# Fitting an antibody to a DUF6916 protein

How can an antibody grip a surface that mixes exposed backbone, oily side chains and charges? That was the problem posed by this DUF6916 domain-containing protein from Undibacterium, where the site spanned strands, loops and a piece of helix. Burying nonpolar surface can pay, but polar groups that give up water need new partners.

The target sequence: MNLSAELFQDHLQTSFFIPVQPEEKLELTLNAIQIRPEDQSPYHQFSLFFLCSDELQLQQGSYLLQHSNLPDMQLFLVPVANSGQTYTYQASFTIEKSQLG

The starting antibody Fv: VH: QVQLQQPGTDLVKPGASVKLSCKASGYSFTYLDMHWVKQRPGQGLEWIGNIDPEDDSVNQNEKFKNKATLTVDKSSSTAYMHLSSLTSEDSAVYYCAILVIGEDYWGQGTTLTVSS VL: DIVMTQSQKFMSTSVGDRVSVTCKASQNIGNLLAWYQQKPGQSPKALIYSASKRYSGVPDRFTGSGSGTDFTLTISDVQSEDLTEYFCEQFNEYPITFGGGTKLEIK

The predicted pose of the binder on its target:
């Protein structure tokens, strides 16, 4: 599967899940996408921002994310905001355009 | 909650320079590009450029390359736009903005008046 | 630079009507288009992203459509608060560019 900002645009405001136990999952909502427009670079660059309203704060690291309409994916998440009991996590992508096919 | 605070007005003389500020709060300042947008009275919006606070890289509309200089101060979470050699054509409202798909944040705008 | 053209600067309408605001891009931008509303003295407010998707909290009467070069914002059942200005914006490539705006006025 080719990862691109276009893939995620159709899934804004939908839930992604990180398995934390065999029957439990941490729920993240895809809240926003920052796209770097075409700049003659060979790279497609974008960031995803996920909201999580759980008391657990994820450490920076790689996590398995699951979605009902997308294949499982490993994303590197960085905590970038905290507003009360809501945390925001960023996943950033730099993908060589030639590899998008 | 994300907030972008801008001074409401600034009055300057032709030929002078001004440094407009935009103080960000409610998020980690270095992870979102800061955009600047100009709106002259009764006219549309013009994108001036953006700056990545993480590495200070700038993408700028060529139209403004010799007019506007974008900088950030990470320690104060403040973005700045320096406007030089001011003329009456620079009289406008200037917005700072976070422009992301799914969630936009705009400052209230600074009204700049260039008058003798 | 990609030129975004809103050919109608002013449109007259009445409360309860259906109105369509158009925006044309000078080259193919796929669906990388947003629609904004701006009331006098206020900052722009985003209505539509990715050409057709509503931001949270935006009423169902606002509908975006189109792709490529031709885009439409349709307001069904126009309300008095909708009688203001609308801009399109492309972010397919730098520089980011806006349409010139379309102001809806009471007929």
């Amino acid at each position: 599967m080719n990862l691109s900002a276009e893939l995620f645009q159709d899934h804004l405001q939908t839930s992604f899940f990180i398995p934390v136990q065999p029957e439990e999952k941490l729920e993240l909502t895809l809240n926003a996408i920052q796209i770097r427009p075409e700049d003659q670079s060979p790279y497609h660059q974008f960031s995803l921002f996920f909201l999580c309203s759980d008391e657990l704060q994820l450490q920076q690291g790689s996590y398995l994310l699951q979605h009902s309409n997308l294949p499982d994916m490993q994303l590197f998440l960085v905590p970038v905001a905290n507003s009360g009991q809501t945390y925001t996590y960023q996943a950033s992508f730099t993908i060589e355009k030639s590899q998008l096919g | 909650q994300v907030q972008l605070q801008q001074p409401g007005t600034d009055l300057v003389k032709p030929g002078a320079s001004v440094k407009l500020s935009c103080k960000a709060s409610g998020y980690s300042f270095t992870y979102l590009d800061m955009h600047w947008v100009k709106q002259r009275p009764g006219q549309g919006l013009e994108w001036i450029g953006n700056i990545d606070p993480e590495d200070d890289s700038v993408n700028q509309n060529e139209k403004f390359k010799n007019k506007a200089t974008l900088t950030v101060d990470k320690s104060s979470s403040t973005a700045y736009m320096h406007l030089s050699s001011l003329t009456s054509e620079d009289s406008a409202v200037y917005y700072c903005a976070i422009l992301v798909i799914g969630e936009d944040y705009w400052g209230q705008g600074t009204t700049l008046t260039v008058s003798s | 630079d990609i030129v975004m053209t809103q050919s109608q600067k002013f449109m007259s309408t009445s409360v309860g009507d259906r109105v369509s605001v158009t925006c044309k891009a000078s080259q193919n931008i796929g669906n990388l288009l947003a629609w904004y509303q701006q009331k006098p003295g206020q900052s722009p407010k985003a209505l539509i992203y990715s050409a057709s998707k509503r931001y949270s909290g935006v009423p169902d009467r606002f509908t975006g459509s189109g792709s490529g070069t031709d885009f439409t914002l349709t307001i069904s059942d126009v309300q008095s608060e909708d009688l203001t200005e609308y801009f399109c914006e492309q972010f397919n490539e730098y520089p980011i560019t806006f349409g010139g705006g379309t102001k809806l006025e009471i007929k």

HC and LC mark the antibody's heavy and light chains, each numbered sequentially. Every structure and effect here was computed by a model, and none was measured. Each candidate was compared with its parent, the best design up to then.

## 1. LC F91Y and N92Y

In the third LC loop, Phe91 grazed target Ile35 and Pro37, while Asn92 made a backbone hydrogen bond with target Glu38. With both edited, predicted affinity increased, and this became the parent. LC Tyr91 packed against target Gln9 and Ile35 and hydrogen-bonded to Gln9, and LC Tyr92 kept the backbone bond. The added hydroxyl at 91 plausibly helped, though neither edit was tested alone.

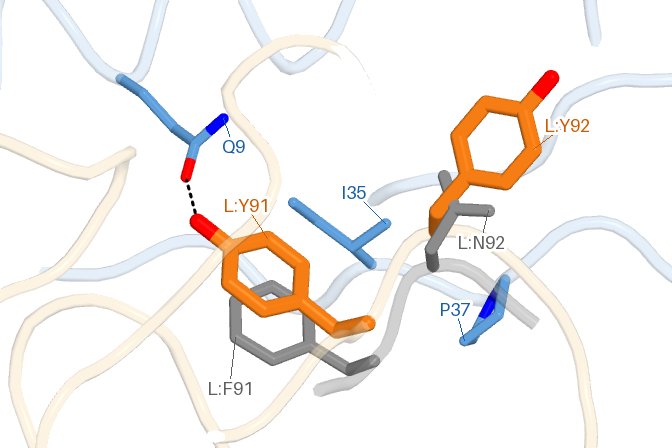
LC F91Y and N92Y with target Gln9, Ile35 and Pro37, showing old side chains in gray, new ones in orange and the target in blue. In every panel, a dashed line is a polar contact in that particular model; the description keeps to bonds found in a majority of the models.

## 2. HC S28T

Ser28, in the first HC loop, only brushed target Val80. Threonine made the modelled interaction weaker, so the parent stayed. It did hydrogen-bond to the Val80 backbone, leaving the loss unexplained by the contacts.

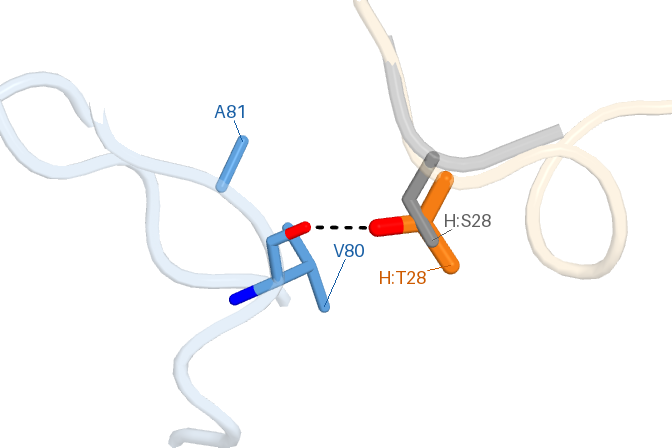
HC S28T near target Val80 and Ala81.

## 3. HC D52Q and LC Y91V

Asp52, in the second HC loop, formed a salt bridge with target Arg36, and LC Tyr91 engaged target Gln9 and Ile35. Predicted binding was sharply reduced. HC Gln52 still packed and hydrogen-bonded with Arg36 but lacked the charge, while LC Val91 merely skimmed target Pro37. HC Asp33 also stopped packing on target Gln34. Either edit could have been responsible.

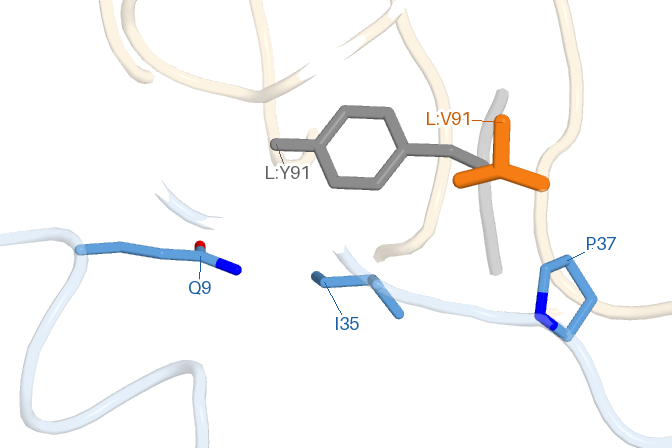
LC Y91V with target Gln9, Ile35 and Pro37.

## 4. HC G102H

Gly102, in the third HC loop, lay in faint contact with target Leu12 and Asn31. Predicted affinity decreased with histidine. Yet the ring packed and hydrogen-bonded with target Gln13, and HC Gln1 gained a bond to target Ser83. Perhaps the loop needed glycine's small size or backbone freedom more than extra contacts.

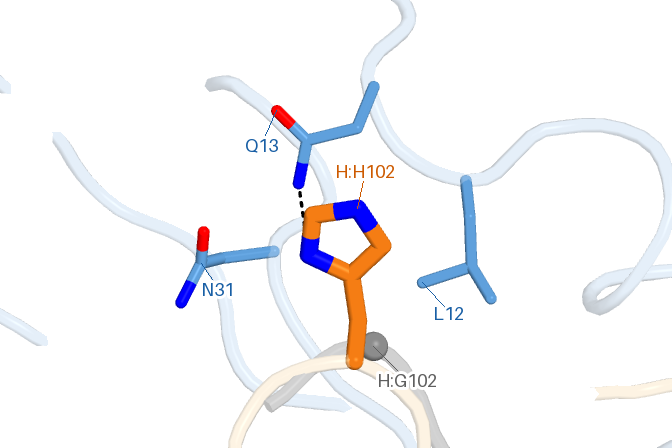
HC G102H among target Leu12, Gln13 and Asn31.

## 5. LC Y49S

Tyr49, an LC framework residue, rested against target Leu12. Serine left predicted binding essentially unchanged, and the parent was retained. LC Ser49 hydrogen-bonded to target Gln9, and LC Lys53 and HC Tyr31 gained packing, but LC Tyr91 and HC Glu103 lost their bonds to target Gln9 and Asn31, respectively. Gains and losses apparently cancelled.

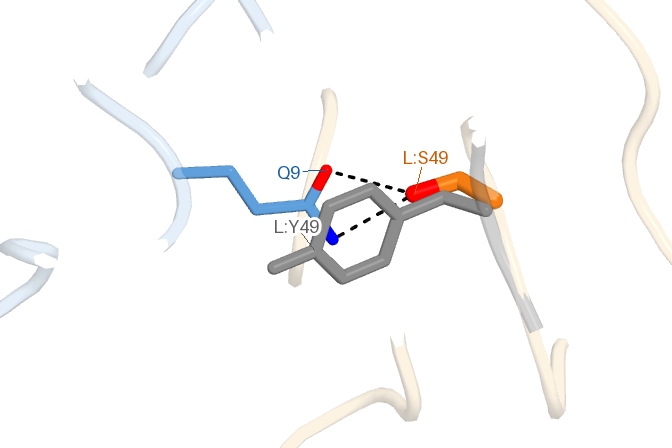
LC Y49S beside target Gln9, with the old binder overlaid on the new pose.

## 6. HC G102L and LC Y92N

HC Gly102 sat lightly by target Leu12 and Asn31, and LC Tyr92 shared a backbone bond with target Glu38. The pair was predicted to impair binding severely. The model could not place the antibody reliably. Since asparagine at LC 92 had made that bond before, crowding at HC 102 was the likelier cause, though unproven.

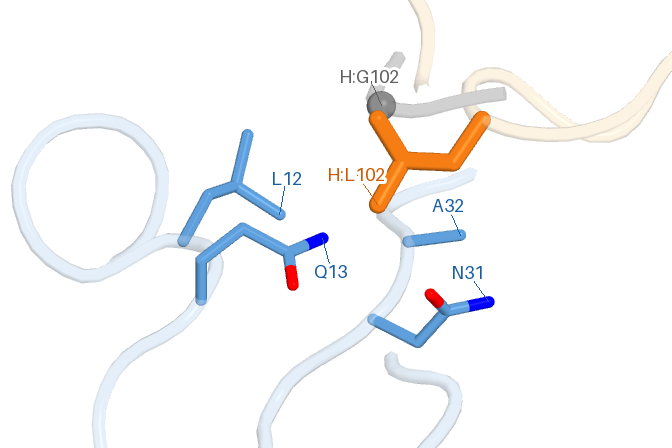
HC G102L with target Leu12, Gln13, Asn31 and Ala32.

## 7. HC I101L

Ile101, in the third HC loop, packed against target Gln9, Leu12, Ile33 and Ile35, and paired its backbone with Ile33. The modelled interaction got stronger, and leucine was carried forward. It kept those contacts except Leu12, while LC Tyr91 lost its bond to Gln9. The contacts offered no explanation, although moving the branch point away from the backbone may have eased the fit.

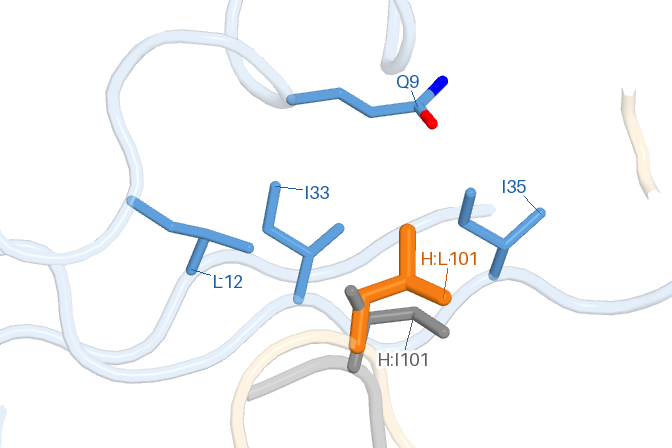
HC I101L against target Gln9, Leu12, Ile33 and Ile35.

## 8. HC D52L and L101S

HC Asp52 paired with target Arg36, and HC Leu101 nestled against target Gln9, Ile33 and Ile35. Predicted affinity decreased steeply. HC Leu52 hardly reached the arginine. HC Ser101 kept the backbone bond and hydrogen-bonded to Gln9, but gave up the packing, and LC residues 92 to 94 lost contacts with target Glu38. Removing a charge pair and nonpolar contact together was probably too costly.

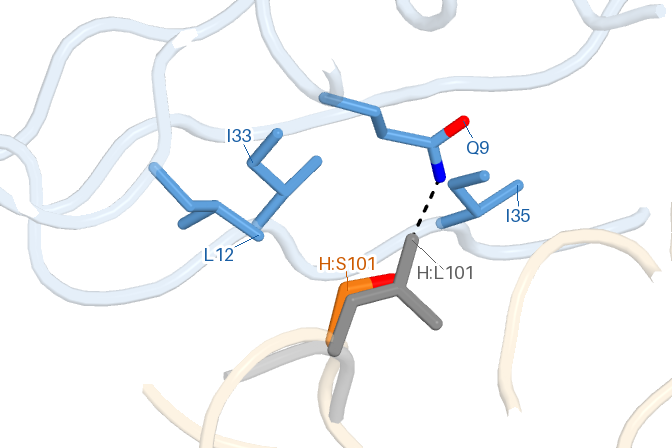
HC L101S with target Gln9, Leu12, Ile33 and Ile35.

## 9. HC Y31R and L101Y

Tyr31, in the first HC loop, lay against target Val80 and Gln90, while HC Leu101 covered target Gln9, Ile33 and Ile35. The modelled interaction became much weaker, and no dependable arrangement emerged. A charge near Val80 or a bulky ring near the isoleucines might each have been to blame.

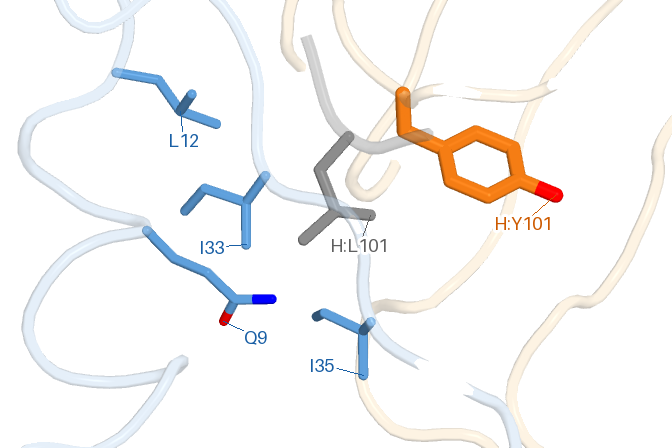
HC L101Y amid target Gln9, Leu12, Ile33 and Ile35.

## 10. HC Y31V

HC Tyr31 again started out against target Val80 and Gln90. With valine, predicted binding was improved, giving a new parent. HC Val31 kept both neighbors and added target Phe49, suggesting that a compact nonpolar group settled into this strand surface better than a long ring.

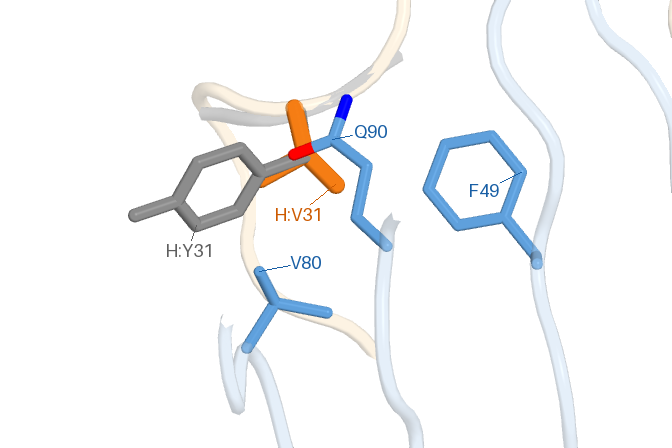
HC Y31V with target Phe49, Val80 and Gln90.

## 11. HC D33A and LC Y49K

Asp33, in the first HC loop, formed a salt bridge with target Arg36 and both packed and made a backbone hydrogen bond with target Gln34. LC Tyr49 touched target Leu12. These edits were predicted to impair binding greatly, and the complex could not be modelled with confidence. Serine had been tolerated at LC 49, which cast suspicion on the missing aspartate, but lysine beside a leucine could also have hurt.

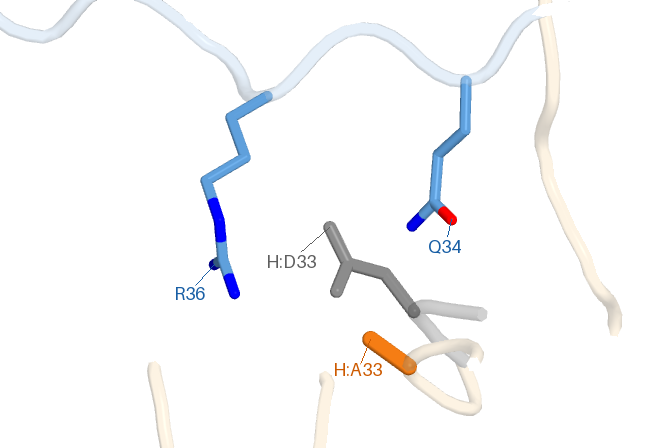
HC D33A facing target Gln34 and Arg36.

## 12. LC N31G and Y94W

Asn31, in the first LC loop, scarcely met target Gln9. Tyr94, in the third, packed on target Pro37 and Asp39 and paired backbones with Glu38. A large decrease in predicted affinity followed. LC Gly31 made no lasting contact, and LC Trp94 lay on Arg36 and Pro37 without the backbone bond. The larger ring may have disturbed the loop pairing, though the glycine could have contributed.

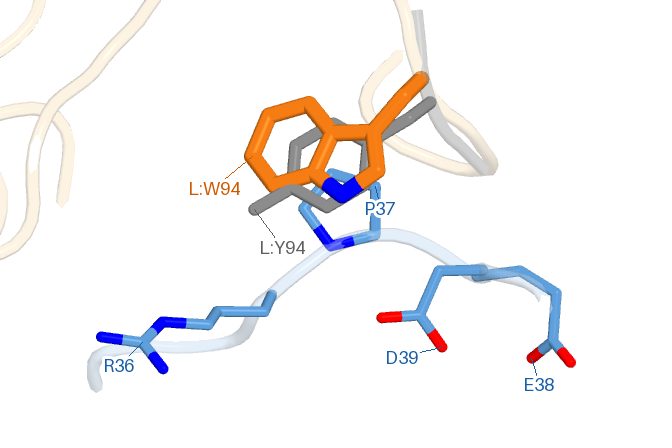
LC Y94W along target Arg36, Pro37, Glu38 and Asp39.

## 13. HC S28T and V100L

HC Ser28 now packed on target Val80, and Val100, in the third HC loop, touched target Gln34. Together the edits were predicted to improve binding, and both entered the parent. HC Leu100 spread across target Ala32, Ile33 and Gln34, while HC Thr28 added hydrogen bonds to the Val80 backbone. HC Glu103 and LC Tyr91 gained packing, and HC Leu32 lost some. Leucine's reach was an attractive explanation, since S28T alone had hurt, but that was in a different parent.

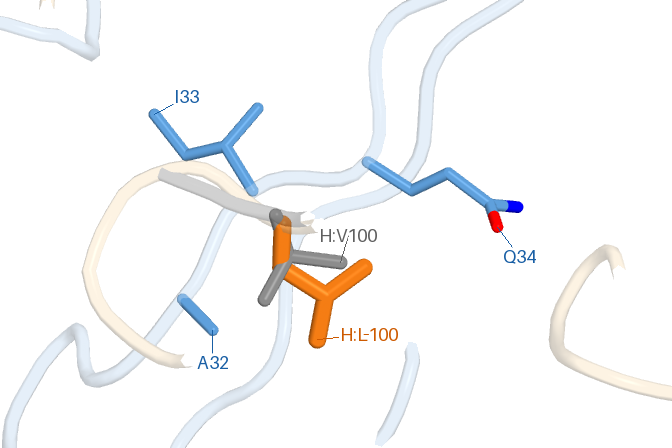
HC V100L over target Ala32, Ile33 and Gln34.

## 14. HC L100T and G102F

HC Leu100 spanned target Ala32 to Gln34, and HC Gly102 just reached target Leu12 and Asn31. Predicted binding was drastically reduced, with no trustworthy structure to inspect. Threonine offered less nonpolar surface and phenylalanine added bulk in place of glycine, so either could have unsettled the loop.

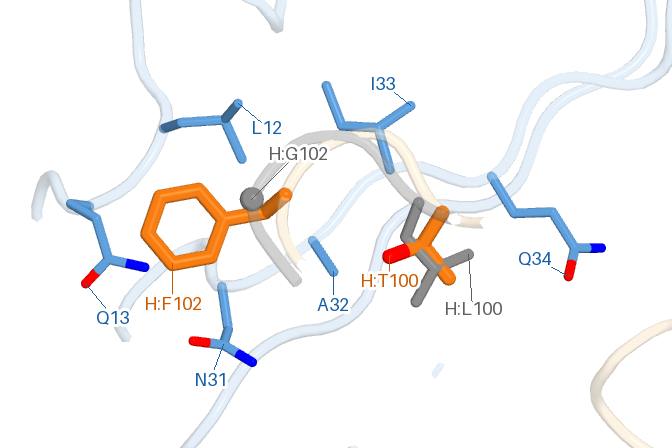
HC L100T and G102F with target Leu12, Gln13 and Asn31 through Gln34.

## 15. LC E93K

Glu93, in the third LC loop, had only glancing contact with target Pro37 and Glu38. Reversing its charge left predicted affinity about the same, so the parent stood. Lysine was equally detached, suggesting that it sat too loosely to exploit the nearby acid.

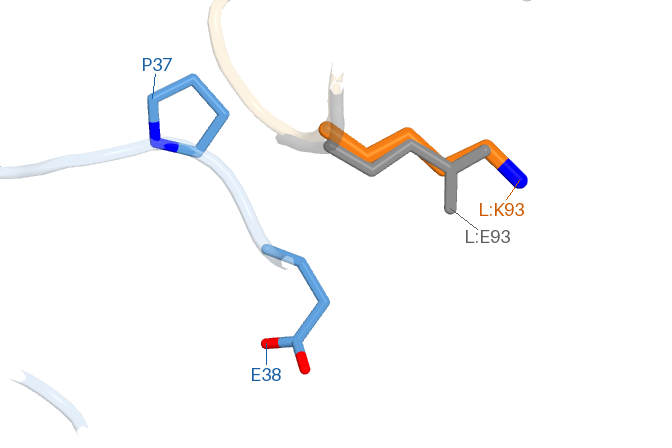
LC E93K near target Pro37 and Glu38.

## 16. HC V31Y

HC Val31 fitted against target Phe49, Val80 and Gln90. Restoring tyrosine made the modelled interaction far weaker. The ring kept Val80 and Gln90 but traded Phe49 for target Val78, supporting the inference that a compact side chain suited this spot.

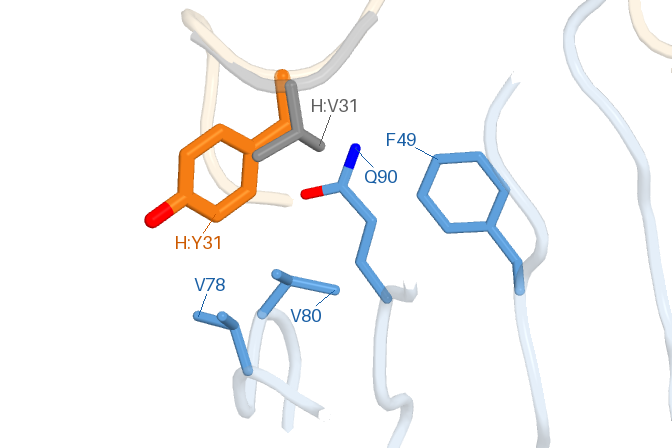
HC V31Y among target Phe49, Val78, Val80 and Gln90.

## 17. LC N31D

LC Asn31 lay at the fringe of target Gln9. Predicted binding was effectively unchanged by aspartate, and the edit was not kept. It found no stable partner, as might be expected at the edge of the interface.

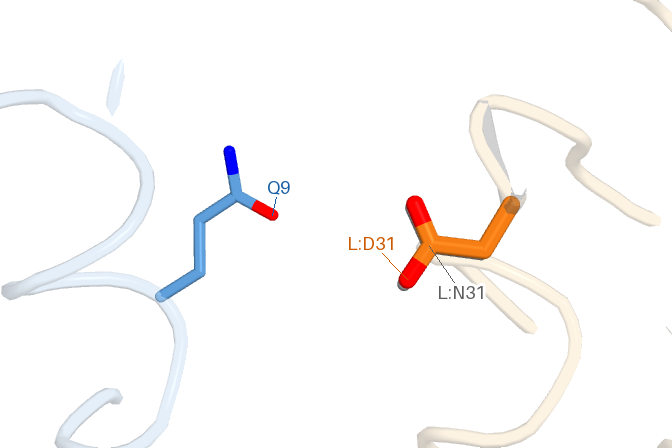
LC N31D beside target Gln9.

## What the target asked of a binder

Candidate 13 was the best overall, with a confidently modelled interface and predicted binding far stronger than at the start. It carried HC S28T, Y31V, V100L and I101L, plus LC F91Y and N92Y.

Its sequence: VH: QVQLQQPGTDLVKPGASVKLSCKASGYTFTVLDMHWVKQRPGQGLEWIGNIDPEDDSVNQNEKFKNKATLTVDKSSSTAYMHLSSLTSEDSAVYYCAILLLGEDYWGQGTTLTVSS VL: DIVMTQSQKFMSTSVGDRVSVTCKASQNIGNLLAWYQQKPGQSPKALIYSASKRYSGVPDRFTGSGSGTDFTLTISDVQSEDLTEYFCEQYYEYPITFGGGTKLEIK

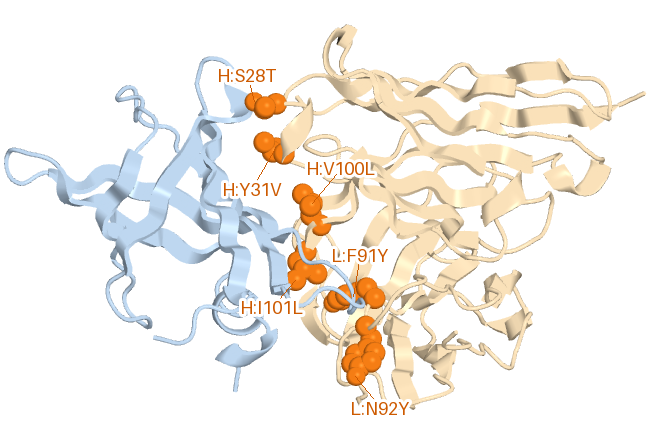
The final complex, with the target pale blue, the binder pale orange and side chains that differ from the start as orange spheres.

The predictions favored well-fitted aliphatic side chains: valine at HC 31 against target Phe49 and Val80, and leucines at HC 100 and 101 along target Ala32 to Ile35. They also favored keeping HC Asp33 and Asp52 around target Arg36, and tyrosines at LC 91 and 94 by target Ile35 and Pro37, although those positions, like HC 100, were only edited in pairs. Backbone hydrogen bonds tied HC 28 to target Val80, HC 101 to target Ile33, and LC 92 and 94 to target Glu38.

The predictions argued for avoiding a tyrosine ring at HC 31 and side chains in place of HC Gly102, and more tentatively, polar residues at HC 100 or 101 and tryptophan at LC 94. LC 31, 49 and 93 each tolerated an edit without benefit. An extra hydrogen bond alone was a poor guide to predicted affinity, and fit appeared to matter more.